User: The target is a peptidase A2 domain-containing protein from Candidatus Altarchaeota, possibly just one domain of it: MALTVRYKKGPKRVYRPYIEVVLCNEDKSKKVACLLDSGADTSFIPRAFAEYLNLNLSAEPEESKGVMGTFETVLSHMTIIVPKARPRIILPVVPVRVPVEDKFDPMFLIGRNGFFDKFEITFREHKREVKLKIVPKRAY

The starting binder is a nanobody: QVQLQESGGGLVQAGGSLRLSCAASGSISGFYSMTWYRQAPGKQREWVATMFSNGIELYASSVEGRFTLSRDNAKNTVYLQMNSLKPEDTAVYYCNLVVNGQKYWGQGTQVTVSS

How does it sit on the target?

Model: The model finds no dependable placement for it. All structures and binding effects here are computed rather than measured, and may be mistaken. Residues are numbered sequentially along each chain, not by an antibody scheme.

User: The first mutant changes binder Thr50 to Trp in CDR2, with no known contacts to go on. True or false: this makes it a weaker binder.

Model: True, it is predicted to be weaker. Its placement stays uncertain, so no contact explains the drop.

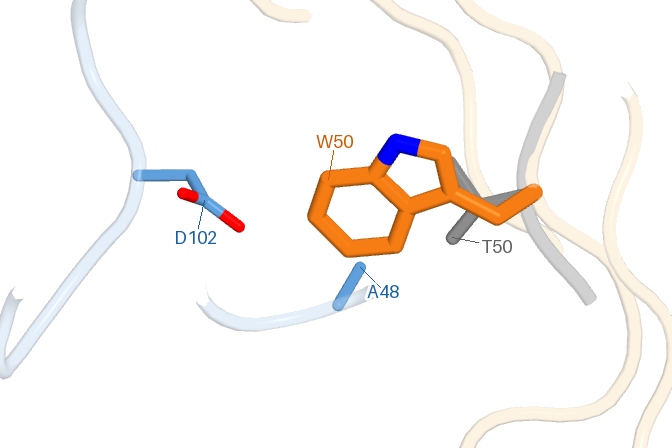
Binder Thr50 to Trp near target Ala48 and Asp102, with the old side chain gray, the new one orange and target residues blue. Only one of the repeated predictions is pictured each time, with dashes for its possible hydrogen bonds; a bond that most other predictions lack is treated as absent in the text.

User: Binder Gln102, in CDR3, has no established partner either. After Gln102 to Tyr, does the nanobody bind more or less avidly?

Model: Apparently neither; predicted binding looks unchanged. The added aromatic ring does not settle it onto the target.

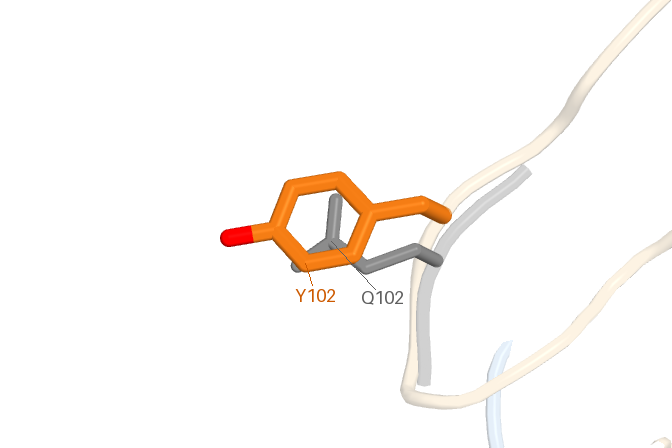
Binder Gln102 to Tyr, with no target residue near enough to draw.

User: Give the expected outcome of binder Phe52 to Tyr, at a CDR2 position whose contacts are also unknown.

Model: Likely comparable to the starting design. The change adds only a hydroxyl to the ring, and the binding position remains unresolved.

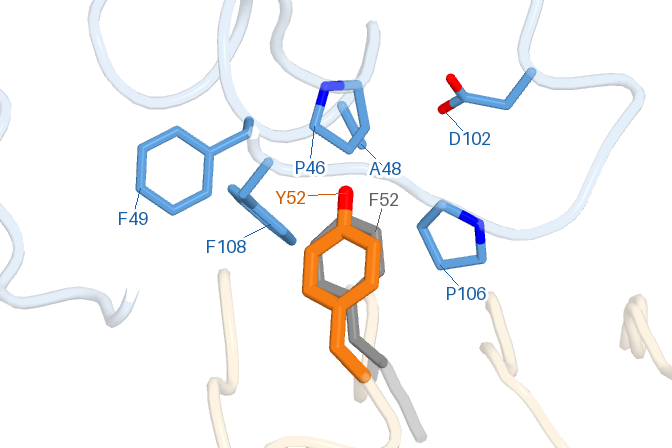
Binder Phe52 to Tyr beside target Pro46, Ala48, Phe49, Asp102, Pro106 and Phe108.

User: Binder Asn54, in the same loop, has no assigned contacts. Does Asn54 to Phe give the target a stronger partner?

Model: No, a weaker one by prediction. A small polar side chain becomes large and hydrophobic, but without a reliable complex the cause is unclear.

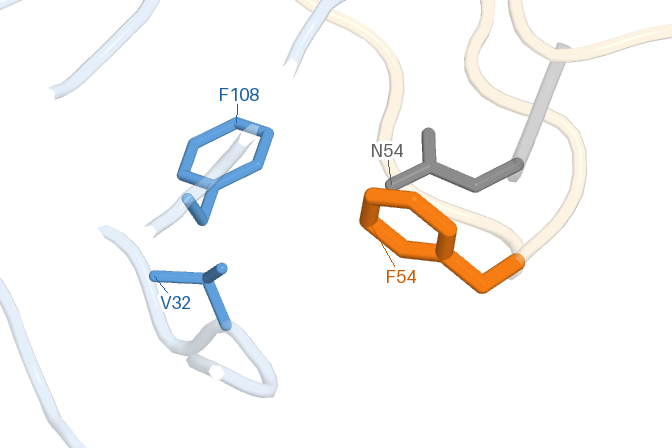
Binder Asn54 to Phe near target Val32 and Phe108.

User: Back at binder Thr50, still without known partners, what does Thr50 to Gln do to affinity?

Model: It lowers the predicted affinity, and the placement is still doubtful. Both Trp and Gln are larger than Thr and lack its beta branch, so this position may prefer a compact residue.

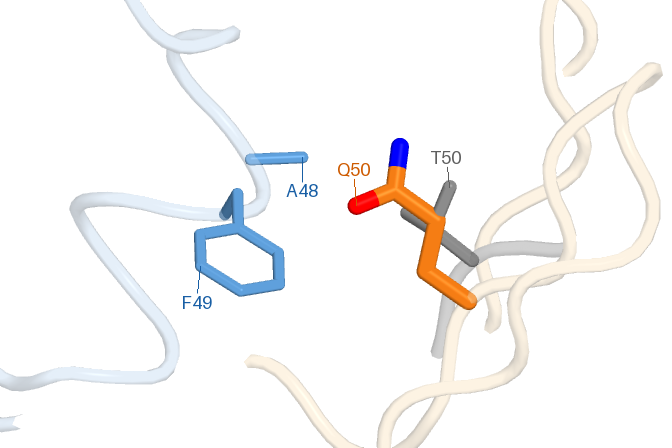
Binder Thr50 to Gln near target Ala48 and Phe49.

User: Binder Leu58, in CDR2, has no defined contacts at this stage. True or false: Leu58 to Tyr weakens binding.

Model: True, according to the prediction. No trustworthy arrangement emerges to show why, and the starting design remains the best design so far.

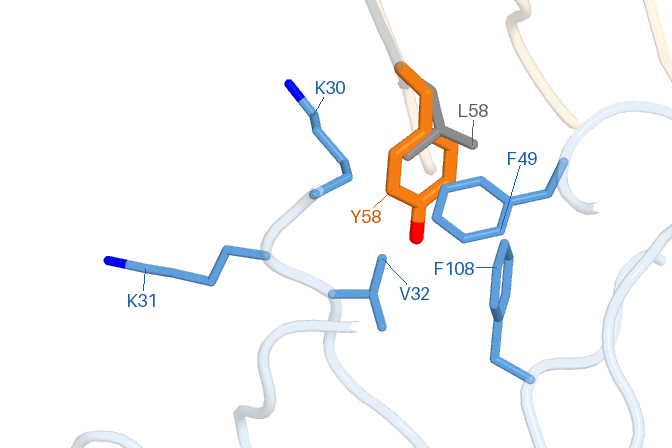
Binder Leu58 to Tyr, with the old binder overlaid on the new pose, near target Lys30, Lys31, Val32, Phe49 and Phe108.

User: What binder Val98 touches from CDR3 is unknown too. After Val98 to Leu, is binding more or less avid?

Model: More avid, the model suggests. The nanobody now takes a credible position, with Leu98 resting against Asp102 in a target loop. Leucine reaches farther than valine, which may let it meet that surface. This becomes the best design so far.

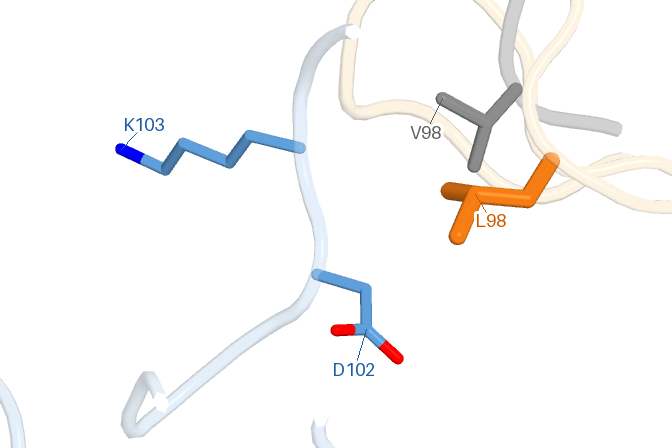
Binder Val98 to Leu beside target Asp102 and Lys103.

User: With Leu98 kept, give the expected outcome of binder Ser33 to Met in CDR1. The serine makes no consistent contact with the target.

Model: Likely much improved over the best design so far. Met33 lies against the target's helical Ala48 and its loop residue Asp102. Elsewhere, binder Phe52 gains contact with target Phe108, and binder Ser53 and Ser61 form hydrogen bonds to target Asp105 and Lys28, respectively. Binder Tyr32 gives up its packing and hydrogen bond with target Asp102. The long, flexible, nonpolar methionine probably fills space that serine leaves empty and helps reseat the interface. Met33 is carried forward.

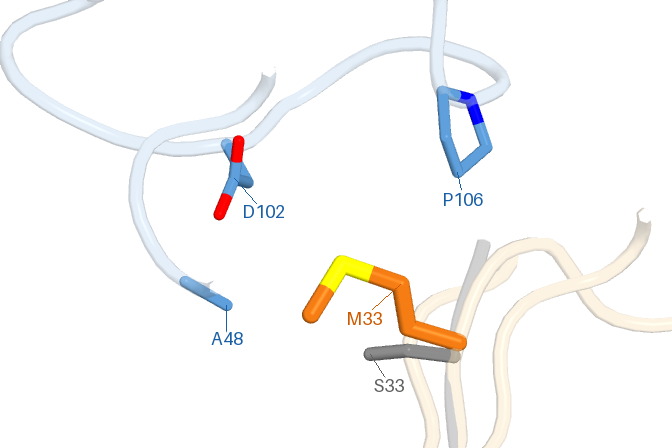
Binder Ser33 to Met among target Ala48, Asp102 and Pro106.

User: Binder Glu57, in CDR2, hydrogen-bonds through its backbone to target Lys30. Does Glu57 to Leu make a stronger partner?

Model: No, an equivalent one in the model. Leu57 keeps that bond, although a backbone hydrogen bond between binder Gly101 and target Lys103 disappears. Since position 57 uses its main chain, its negative charge seems dispensable. The best design so far keeps Glu57.

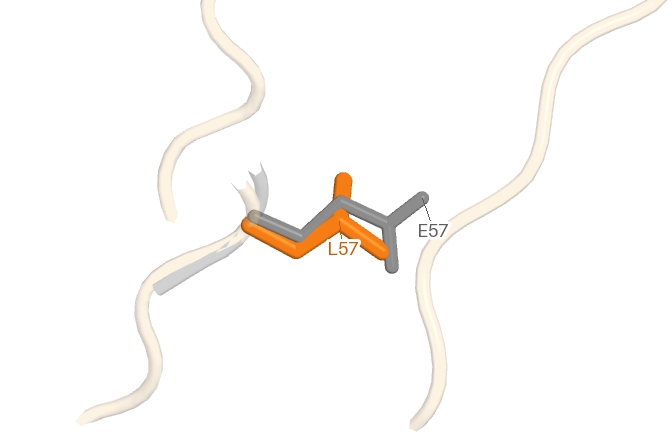
Binder Glu57 to Leu, with no target residue close enough to show.

User: Binder Tyr32, in CDR1, now lies against target Phe104, Asp105 and Pro106. What does Tyr32 to Pro do to affinity?

Model: It sharply lowers the predicted affinity. Pro32 has no lasting hold on the target, and binder Ser53 loses its hydrogen bond to target Asp105. Proline probably cannot cover this loop as a broad aromatic ring does, and its constrained backbone may also distort CDR1.

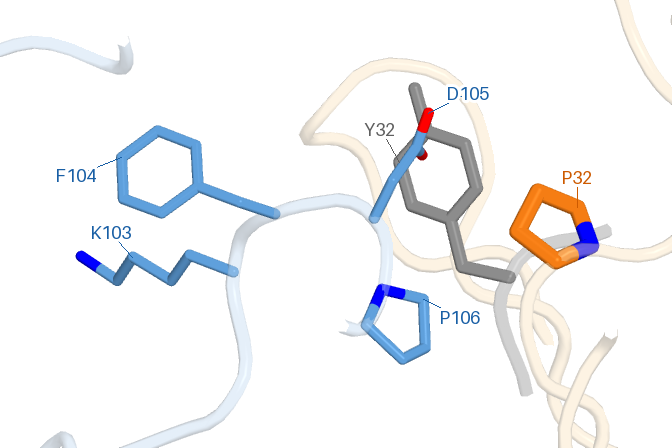
Binder Tyr32 to Pro beside target Lys103, Phe104, Asp105 and Pro106.

User: Take binder Glu57 again, with its backbone bond to target Lys30. True or false: Glu57 to Asp weakens binding.

Model: True, it is expected to be weaker. The backbone bond survives, but the one from binder Ser53 to target Asp105 is lost. Leucine is tolerated here and aspartate keeps the original charge, so perhaps a carboxylate nearer the backbone unsettles CDR2.

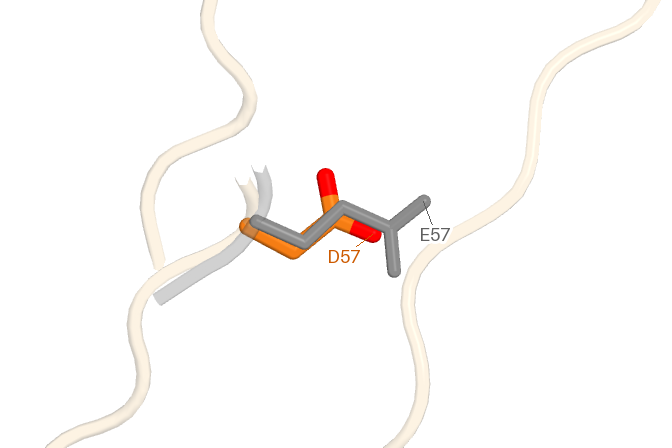
Binder Glu57 to Asp, with no target residue within drawing range.

User: In the best design so far, binder Leu58 nestles against target Lys30, Phe49 and Tyr52. After Leu58 to Tyr in this setting, is binding more or less avid?

Model: Far less avid, the prediction says, and the nanobody no longer has a reliable placement. Leucine seems to fit between the target's two helical aromatics and its strand lysine, where a longer, rigid ring may not.

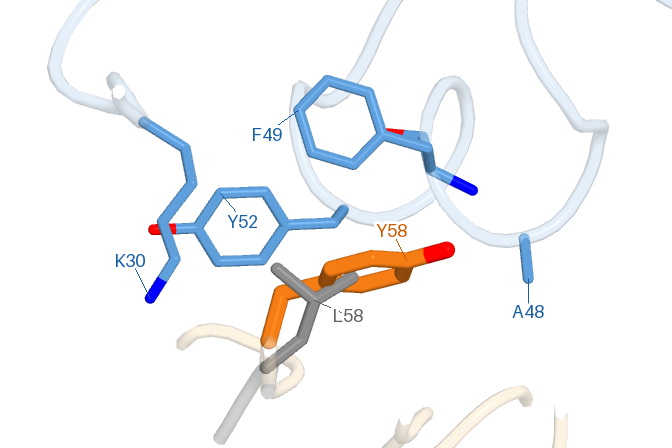
Binder Leu58 to Tyr among target Lys30, Ala48, Phe49 and Tyr52.

User: Binder Phe31, in CDR1, makes no regular contact with the target. Give the expected outcome of Phe31 to Ile.

Model: Likely improved, making this the best design so far. Ile31 has no persistent contact either, and two hydrogen bonds disappear: binder Ser61 to target Lys28, and the backbone link from binder Gly101 to target Lys103. The contacts do not explain the gain, though an effect on the shape of CDR1 is possible.

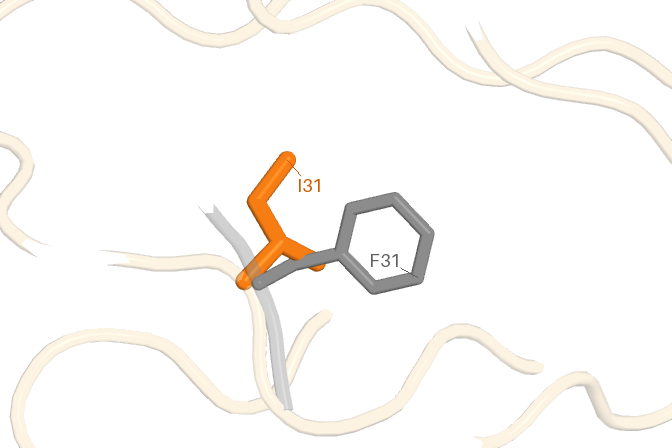
Binder Phe31 to Ile, with no target residue near enough to appear.

User: With Ile31 in place, binder Tyr32 touches target Phe104 and Asp105. Does Tyr32 to Trp give the target a stronger partner?

Model: No, an equivalent one is predicted. Trp32 keeps both contacts and reaches target Lys103, while binder Leu98 loses touch with that lysine, so the gain and loss may cancel. Together with the proline result, this suggests that either large aromatic can cover the loop. Tyr32 stays.

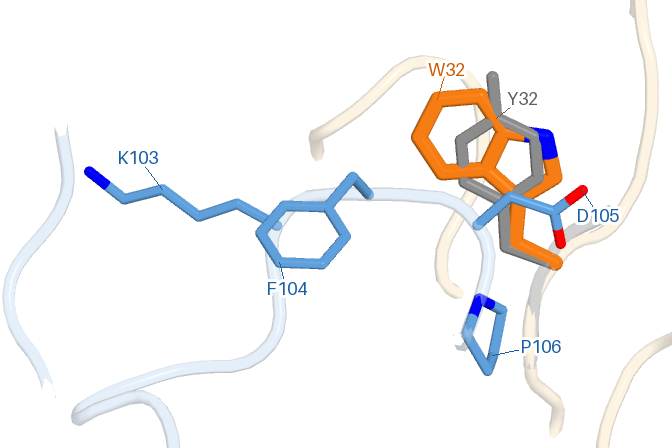
Binder Tyr32 to Trp beside target Lys103, Phe104, Asp105 and Pro106.

User: In the Ile31 design, binder Leu58 still meets target Lys30, Phe49 and Tyr52. What does Leu58 to Tyr do to affinity here?

Model: It greatly lowers the computed affinity. Tyr58 touches target Phe49 and Tyr52 but loses Lys30, and binder Phe52 parts from target Ala48. The bulkier ring probably pushes CDR2 out of its close fit. Tyrosine is predicted to hurt here in all three backgrounds.

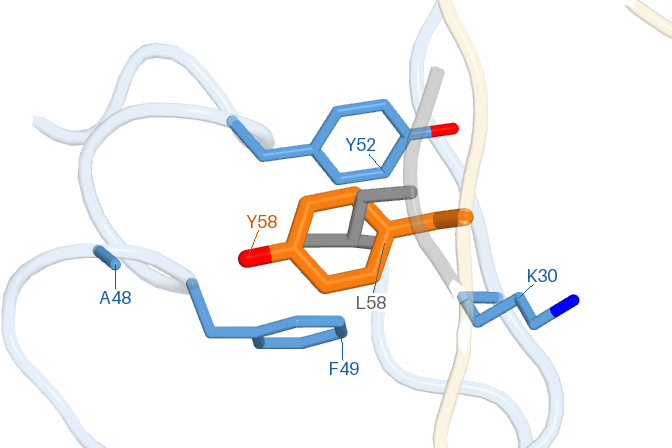
Binder Leu58 to Tyr in the Ile31 design, near target Lys30, Ala48, Phe49 and Tyr52.

User: Which design comes out best overall?

Model: The one combining Val98 to Leu, Ser33 to Met and Phe31 to Ile. It is predicted to bind far better than the starting design, with a confidently modelled interface.

Its sequence is: QVQLQESGGGLVQAGGSLRLSCAASGSISGIYMMTWYRQAPGKQREWVATMFSNGIELYASSVEGRFTLSRDNAKNTVYLQMNSLKPEDTAVYYCNLLVNGQKYWGQGTQVTVSS

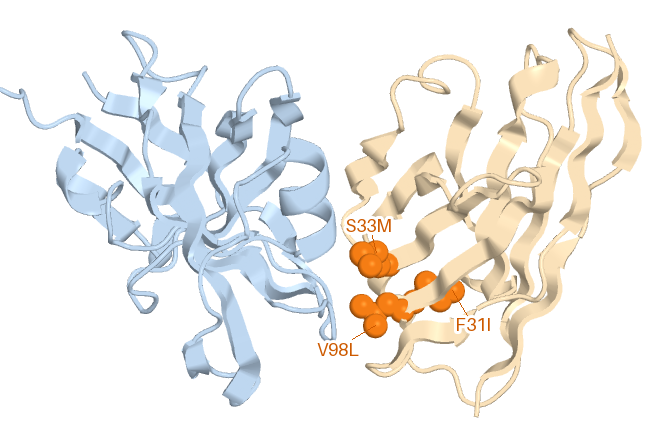
The whole final complex, with the target pale blue, the binder pale orange and the side chains that differ from the start as orange spheres.

User: So what does this target want from a binder?

Model: The predictions favor mostly nonpolar coverage of its helix, the nearby strands and the loop from Asp102 to Pro106. On that loop, they favor a large aromatic at binder position 32 against target Phe104 and Asp105, and leucine at binder position 98 against target Asp102 and Lys103. A long, flexible methionine at binder position 33 bridges target Asp102 and Ala48.

CDR2 carries much of the rest. Binder Phe52 contacts target Pro46, Ala48, Phe49, Pro106 and Phe108, while binder Leu58 fits against target Lys30, Phe49 and Tyr52. Binder Ser53 and the Glu57 backbone hydrogen-bond to target Asp105 and Lys30, respectively. Binder Ile56 meets target Lys30, Val32 and Phe108, and the framework's Trp47 meets target Tyr52, though no mutant tests Trp47, Ser53 or Ile56. Isoleucine is preferred to phenylalanine at binder position 31, for no clear reason.

In the binder, the predictions argue most strongly against proline at 32 and tyrosine at 58. They also disfavor aspartate at 57 and, on the weaker evidence of uncertain complexes, tryptophan or glutamine at 50 and phenylalanine at 54.